The target was the Activator of Hsp90 ATPase homologue 1/2-like C-terminal domain-containing protein from Kribbella.

Target sequence: MQKMTVVVPLRPERATTVFTQALQLEGAVGTRLYDAAGAWRGTVSDWDPARSLSFTWHPDRDPQRADHVTVAFEPVADGTYLHLTTTGDGTYWQELLAELSSRG

Starting nanobody, numbered sequentially along the chain: QVQLQESGGGLVQAGGSLRLSCAASGRTFRIVAMAWFRQTPGKEREFVAAINLFDGETLYADSVKGRLTISRGNAKNTVSLQMNVLKPDDTAVYYCAASKMWGSDKVDYWGQGTQVTVSS

Co-folded model of the target and the binder:
Amino acid sequence: MQKMTVVVPLRPERATTVFTQALQLEGAVGTRLYDAAGAWRGTVSDWDPARSLSFTWHPDRDPQRADHVTVAFEPVADGTYLHLTTTGDGTYWQELLAELSSRG
Amino acid sequence: QVQLQESGGGLVQAGGSLRLSCAASGRTFRIVAMAWFRQTPGKEREFVAAINLFDGETLYADSVKGRLTISRGNAKNTVSLQMNVLKPDDTAVYYCAASKMWGSDKVDYWGQGTQVTVSS
């Protein structure tokens, strides 16, 4: 289980939107995530708008052996903390969160 | 745009104690973690301890566990390092570090360092 945290200078609703747009994800349970070539990479497993999002993550892997990723969106005075946990390797998520936190 | 200022270094006899402090100033709202590293001449900086500024979770190098304690200070974006039962091997320049991400080895900002010297 790997855990990571960044902060973005956005309200939780906007932070959620920025995160889901980075994954090209529409926020409904059961919605599938695809890469640019159309390959299935994961599925939304839980969604609490502006509070948390959970999904399976299996790029180039058997969907039955997916990682489980959860992002919680916690409001603070000047932004939102993104708390991400994954059961798998965190390198992709560290790079994604670093990119999101570097904006603006 | 973020400055880190260490304080509390000095000379102490073996078995003694020191408390280091570090305060972050400037555009600090993206800082989510702070840490201490140390360096002796001719060697690479080595990790000592880190703390998550949000929830207080800590990490320690094995070599310092039980003797050195990182904590959040009274002021926002301030951390301290309580150093007990000091040994000559603890002699080093101690650097404050800050990061925009908890859970990564990357350091975004470094302080100038404060010398700690432990005499026998």

All structures were computed models of target and binder, and all binding outcomes were predictions from them, not measurements.

The first variant put histidine in place of the binder's Arg30 (CDR1) and glutamate in place of Met101 (CDR3); relative to the starting design, predicted binding deteriorated sharply. Arg30 had lain against target Val7 and hydrogen-bonded to the backbone of target Ser101, Arg103 and Gly104. Met101 had rested among target Val6, Gln94, Leu97 and Ala98. The variant could not be placed reliably, possibly because a charge suited that largely hydrophobic patch poorly.

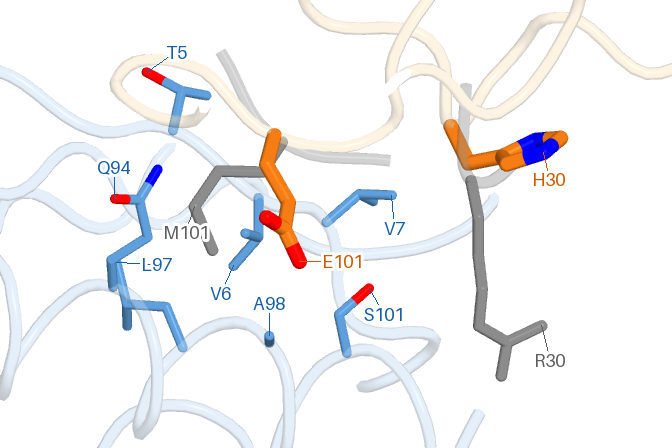
Glutamate in place of Met101 and histidine in place of Arg30 near target Val6, Val7, Leu97 and Ser101, with old side chains gray, new ones orange and target residues blue. These views use one predicted model apiece and draw its polar contacts as dashes; only those that persist from model to model count as bonds in the text.

With serine in place of Phe54 and glycine in place of Glu57 (both CDR2), plus tryptophan in place of Ser104 (CDR3), predicted affinity decreased greatly. Phe54 had covered target Glu74, Tyr81 and His83, whereas serine reached only Tyr81. Glycine gave up Glu57's salt bridge to target Lys3. Tryptophan settled against Gln94 and Ala98 on the target's helix, but apparently could not offset those losses.

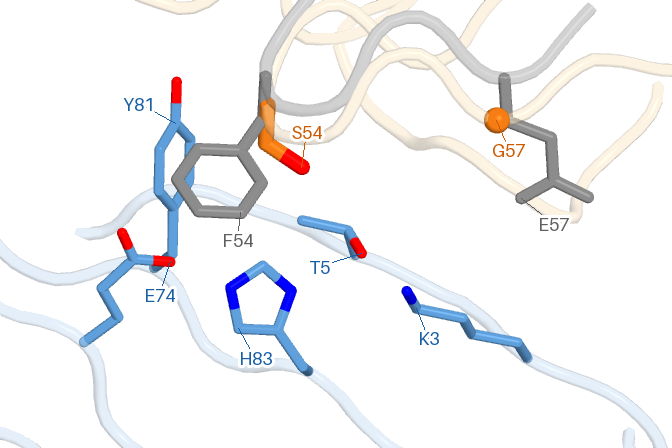
Serine in place of Phe54 and glycine in place of Glu57, with target Lys3, Glu74, Tyr81 and His83.

Benchmarked against the starting design, a variant with tyrosine in place of Phe29 (CDR1) and tryptophan in place of Ser104 ranked far lower for predicted binding. Phe29 had leaned on target Pro9, in a loop, while tyrosine only grazed Val7 and Asp78. Tryptophan again met target Gln94 and Ala98, where serine had merely brushed Gln94. Either the weaker loop contact or the added bulk could have been responsible.

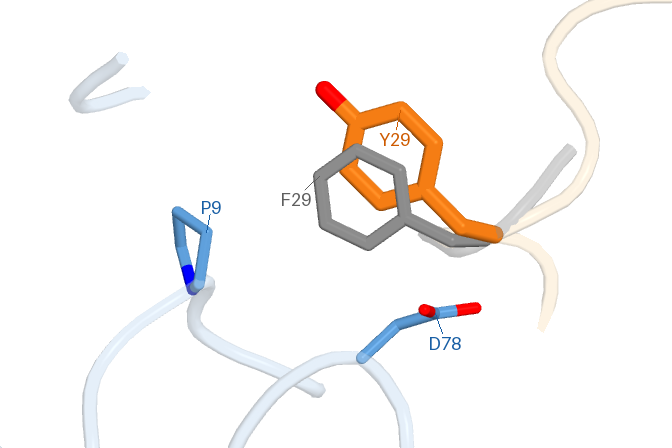
Tyrosine in place of Phe29, with target Pro9 and Asp78.

The next variant had leucine in place of Arg30, methionine in place of Val32 (CDR1) and leucine in place of Gly103 (CDR3); modeled binding deteriorated severely. Val32 had sat against target Val6 and Val7, and the binder's Gly103 had made a backbone hydrogen bond to target Gln94. No dependable complex emerged. Enlarging both small residues may have crowded the interface, and leucine could not supply arginine's side-chain hydrogen bonds.

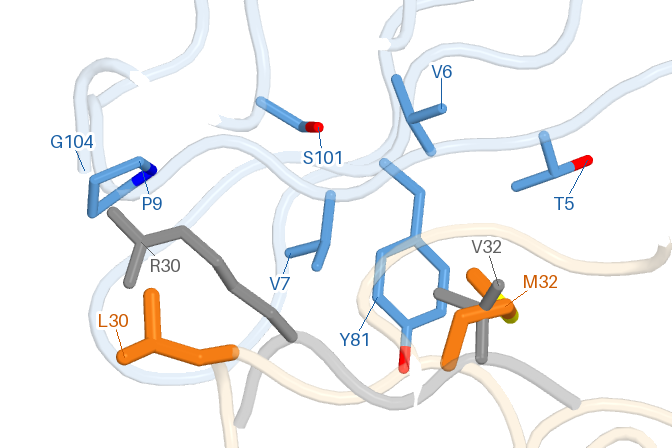
Leucine in place of Arg30 and methionine in place of Val32, with target Val6, Val7, Ser101 and Gly104.

Predicted affinity fell steeply with leucine in place of Val32, glutamine in place of Phe54 and tyrosine in place of Trp102 (CDR3). Leucine exchanged target Val7 for Thr5 and Tyr81 while keeping Val6, and glutamine retained only Tyr81. Tyrosine preserved Trp102's backbone-to-backbone hydrogen bond with target Thr5, and the binder's Ser104 drew closer to Gln94. Losing the ring at position 54 was one plausible cause.

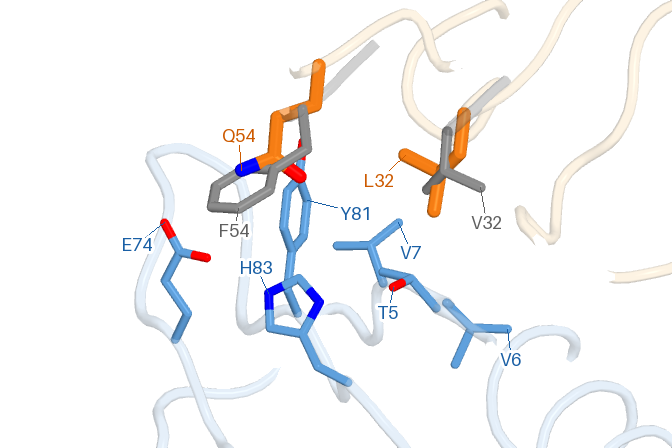
Leucine in place of Val32 and glutamine in place of Phe54, with target Val6, Val7, Tyr81 and His83.

Against the starting design, a variant with tryptophan in place of Phe29, aspartate in place of Phe54 and leucine in place of Glu57 ranked far lower for computed binding. Its position on the target was uncertain, so its contacts could not be read. Leucine had no charge to pair with target Lys3, and aspartate may have been repelled by target Glu74, which Phe54 had touched.

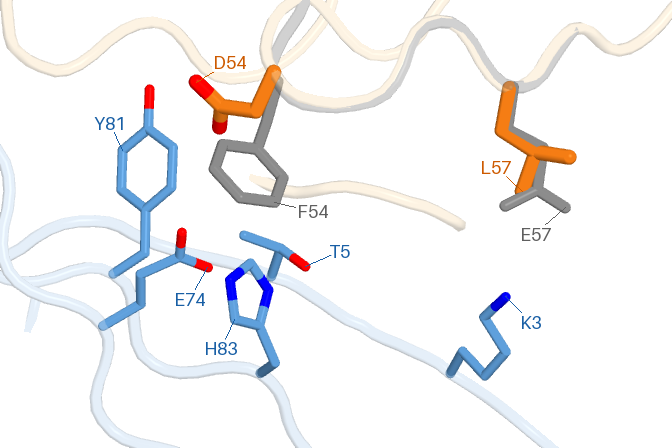
Aspartate in place of Phe54 and leucine in place of Glu57, laid onto the earlier design's pose, with target Lys3, Glu74, Tyr81 and His83.

Next came asparagine in place of Arg30, alanine in place of Asn52 (CDR2) and histidine in place of Lys100 (CDR3); predicted binding improved. Asparagine lost arginine's hydrogen bonds and only skimmed target Val7 and Ser101. Alanine dropped a faint contact with target Thr5, and histidine, like lysine, just brushed Thr5 and Val6. The binder's Phe54 traded target Glu74 for Thr5. These contacts did not clearly explain the gain. All three changes were carried forward in the best design so far.

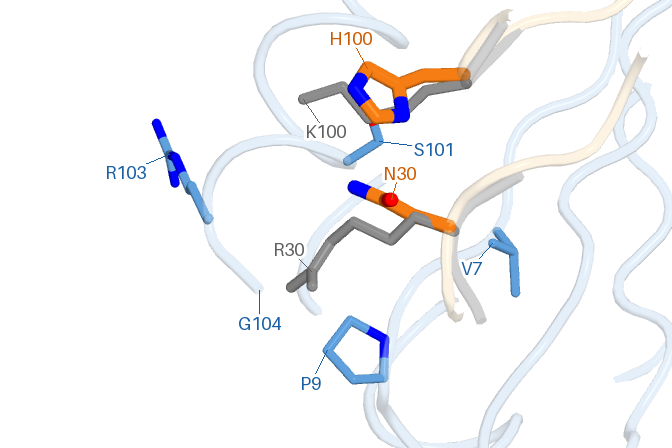
Asparagine in place of Arg30 and histidine in place of Lys100, with target Val7, Ser101, Arg103 and Gly104.

With valine in place of Phe54, asparagine in place of His100 and leucine in place of Gly103, expected affinity decreased greatly from that of the best design so far. Valine kept target Tyr81 but lost Thr5 and His83, and asparagine remained at the fringe. Leucine lay against target Lys3, and the backbone bond to Gln94 was gone. Both losses probably contributed.

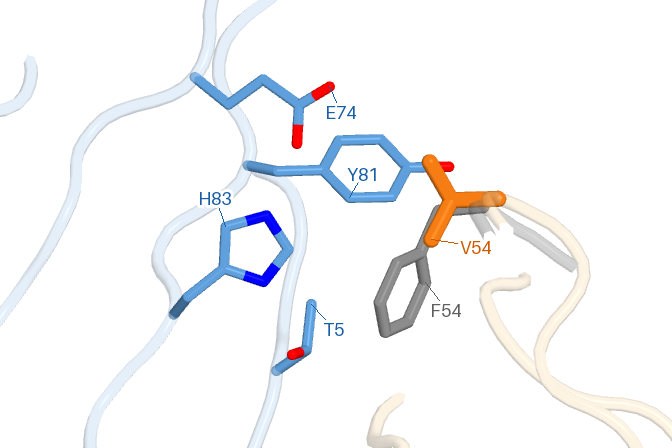
Valine in place of Phe54, with target Thr5, Tyr81 and His83.

Benchmarked against the best design so far, a variant with valine in place of Phe29 and glutamine in place of Glu57 ranked lower for predicted binding. Phe29 had spanned target Val7, Val8, Pro9 and Asp78, but the shorter valine scarcely reached Val7. Glutamine, similar to glutamate in shape but neutral, made no lasting contact, suggesting that holding target Lys3 depended on the charge.

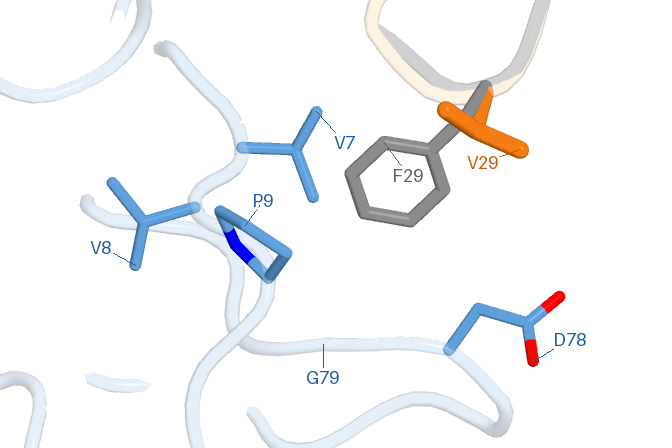
Valine in place of Phe29, with target Val7, Val8, Pro9 and Asp78.

Another variant carried tyrosine in place of Phe54, tyrosine in place of Gly103 and histidine in place of Ser104; computed binding deteriorated. Tyr54 kept phenylalanine's partners. The binder's Tyr103 lost the backbone bond to target Gln94 but lay against Gln2, Met4 and Gln94, and both it and His104 hydrogen-bonded to Gln2. Meanwhile Phe29 lost target Val8 and Val32 lost target Tyr81, so the bulkier CDR3 may have eased CDR1 out of position.

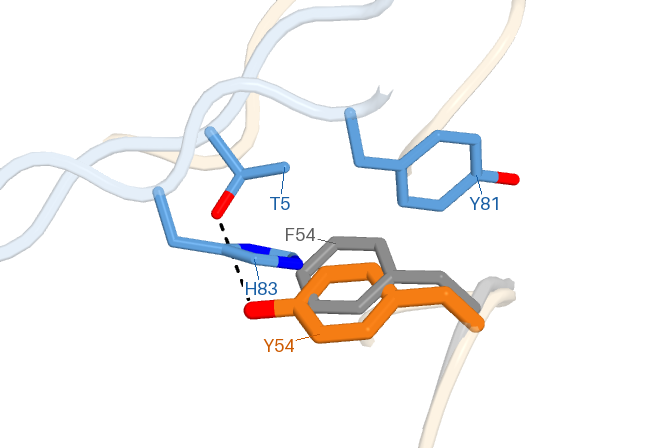
Tyrosine in place of Phe54, with target Thr5, Tyr81 and His83.

Predicted affinity dropped sharply with tyrosine in place of Phe29, aspartate in place of Asn30 and isoleucine in place of Phe54. Tyrosine held target Val7, Pro9 and Asp78 but lost Val8, and aspartate only grazed Val7. Isoleucine touched Tyr81 alone, which suggested that a hydrophobic side chain without a flat ring could not span this stretch of the target's sheet.

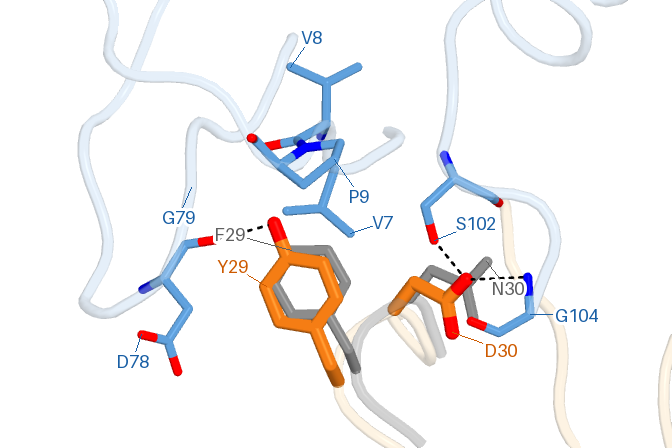
Tyrosine in place of Phe29 and aspartate in place of Asn30, with target Val7, Val8, Pro9 and Asp78.

Compared with the best design so far, a variant with methionine in place of Phe54 and leucine in place of Ser104 ranked far lower for modeled binding. Methionine met target Glu74 and Tyr81, leaving Thr5 and His83, while leucine pressed against Gln94. Glu57's salt bridge to target Lys3 and Gly103's bond to target Gln94 both disappeared, so the disturbance seemed to spread beyond the changed residues.

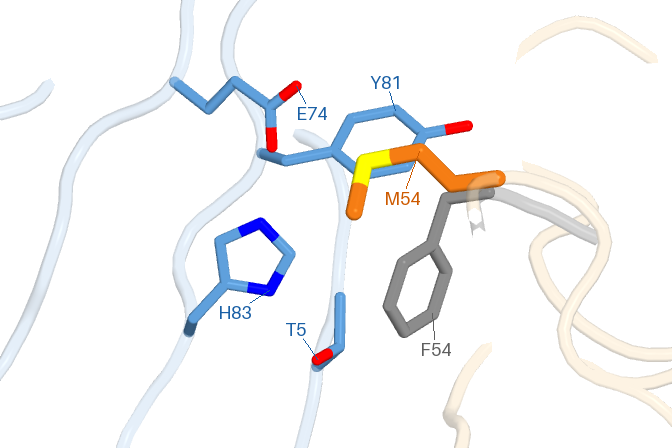
Methionine in place of Phe54, with target Thr5, Glu74, Tyr81 and His83.

The next variant had isoleucine in place of Met101 and proline in place of Gly103; predicted binding deteriorated greatly. Methionine had bridged Met4 and Val6 on the target's strand and Gln94, Leu97 and Ala98 on its helix. The shorter, branched isoleucine missed Leu97 and Ala98. Proline, which lacks a backbone NH, lost the bond to Gln94 and only brushed the target.

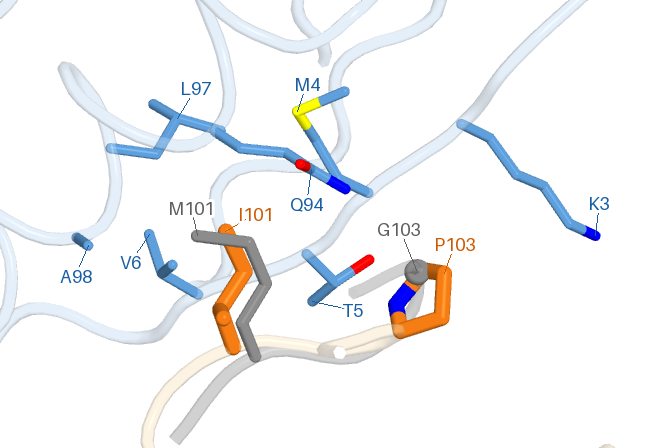
Isoleucine in place of Met101 and proline in place of Gly103, with target Met4, Val6, Gln94, Leu97 and Ala98.

With methionine in place of Val32 and tryptophan in place of Met101, computed affinity decreased steeply. Val32 had fitted against target Val6, Val7 and Tyr81, and Met101 had shared Val6 with it. The model offered no trustworthy arrangement, perhaps because larger side chains could not both fit around that valine.

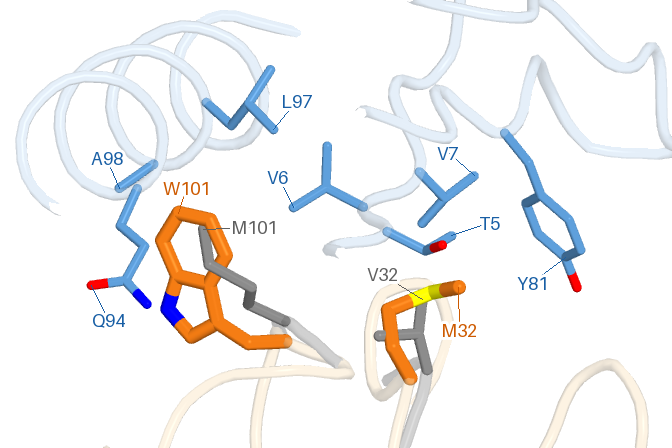
Tryptophan in place of Met101 and methionine in place of Val32, with target Val6, Val7, Tyr81 and Leu97.

Benchmarked against the best design so far, a variant with histidine in place of Met101 and histidine in place of Ser104 ranked far lower for predicted binding. Again the complex was too uncertain to interpret. A rigid, polar ring was probably a poor substitute for flexible methionine between the target's strand and helix, though added bulk beside target Gln94 may also have mattered.

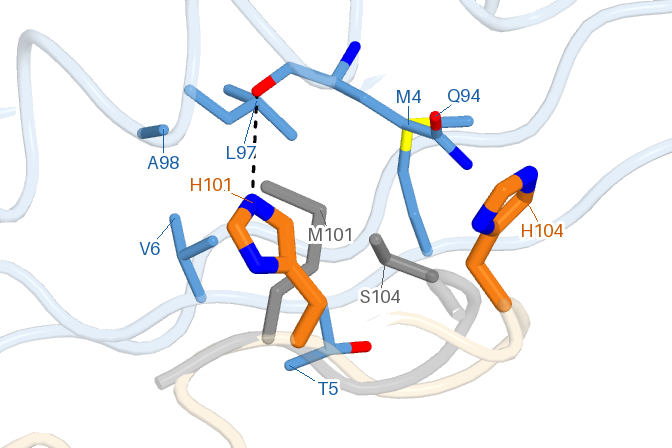
Histidine in place of both Met101 and Ser104, with target Met4, Val6, Gln94, Leu97 and Ala98.

Next came tryptophan in place of Phe54 and arginine in place of Gly103; modeled binding deteriorated sharply. Tryptophan kept target Thr5, Tyr81 and His83, and Asn30 gained a hydrogen bond to the backbone of target Ser101. The new arginine, however, lost the bond to Gln94 and lay against target Lys3, whose salt bridge with Glu57 vanished. Placing like charges together may have been costly.

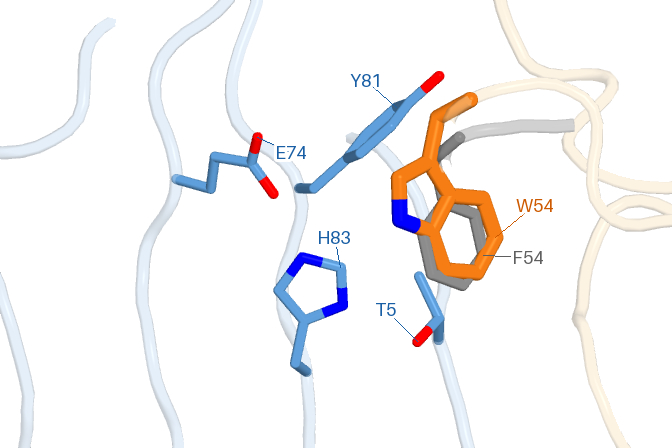
Tryptophan in place of Phe54, with target Thr5, Tyr81 and His83.

Predicted affinity was roughly maintained with lysine in place of Ser99 (CDR3) and lysine in place of His100. Position 99 made no persistent target contact before or after, and position 100 still only skimmed target Thr5 and Val6. Both appeared peripheral, and neither change was kept.

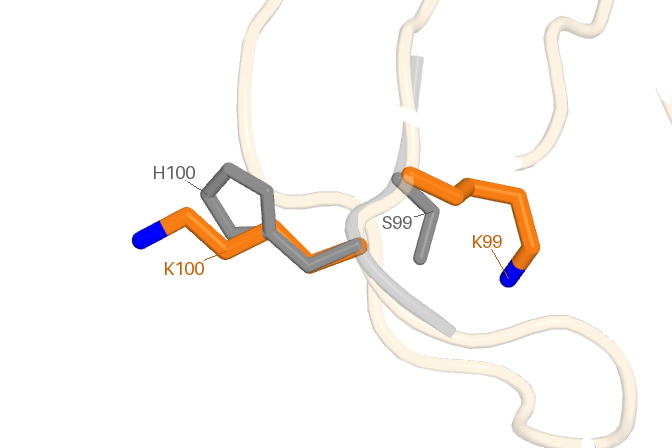
Lysine in place of both His100 and Ser99, with no target residue close enough to be drawn.

Against the best design so far, a variant with arginine in place of Asn30 and glycine in place of Ser104 ranked higher for predicted binding. Where asparagine had made only glancing contact, arginine hydrogen-bonded to the backbone of target Ser101 and rested on Ser102, its length and positive charge plausibly suiting the helix's C-terminal end. Glycine, like serine, just brushed target Gln94. The changes' separate effects were unknown, and both were kept.

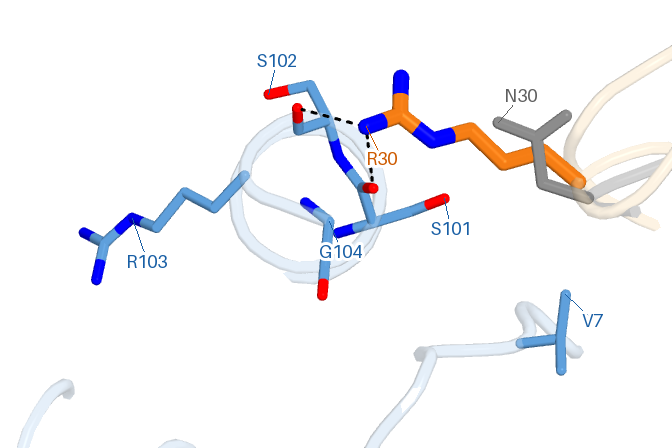
Arginine in place of Asn30, with target Val7, Ser101 and Ser102.

That variant was the best overall, with a confidently modeled interface and far better predicted binding than the start. With Arg30 restored, it differed only by alanine in place of Asn52, histidine in place of Lys100 and glycine in place of Ser104.

Final sequence: QVQLQESGGGLVQAGGSLRLSCAASGRTFRIVAMAWFRQTPGKEREFVAAIALFDGETLYADSVKGRLTISRGNAKNTVSLQMNVLKPDDTAVYYCAASHMWGGDKVDYWGQGTQVTVSS

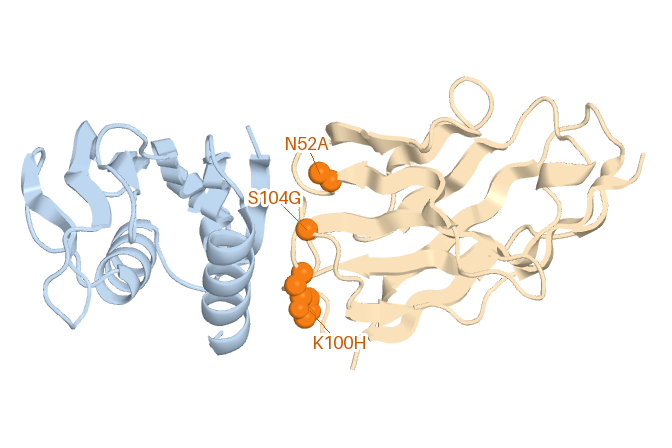
The whole final complex, with the target pale blue, the binder pale orange and side chains that differ from the start as orange spheres.

Every variant combined changes, so the preferences at single positions remained inferences. The predictions favored a binder running along the target's N-terminal strand, with Trp102 bonded backbone to backbone with target Thr5 and small, hydrophobic Val32 against target Val6, Val7 and Tyr81. They favored phenylalanine at 29, over target Val7 to Pro9 and Asp78, and at 54, across target Thr5, Tyr81 and His83. Between strand and helix they favored a long, flexible, nonpolar methionine at 101, with glycine at 103 bonding to target Gln94. Glutamate at 57 suited target Lys3, and arginine at 30 suited the helix end, although it was not indispensable.

The predictions disfavored variants that replaced either phenylalanine or Met101, removed the charge at 57, or enlarged positions 32, 103 or 104, even when the larger side chain made new contacts. Positions 52, 99 and 100, at the margin of the interface, appeared the most open to change.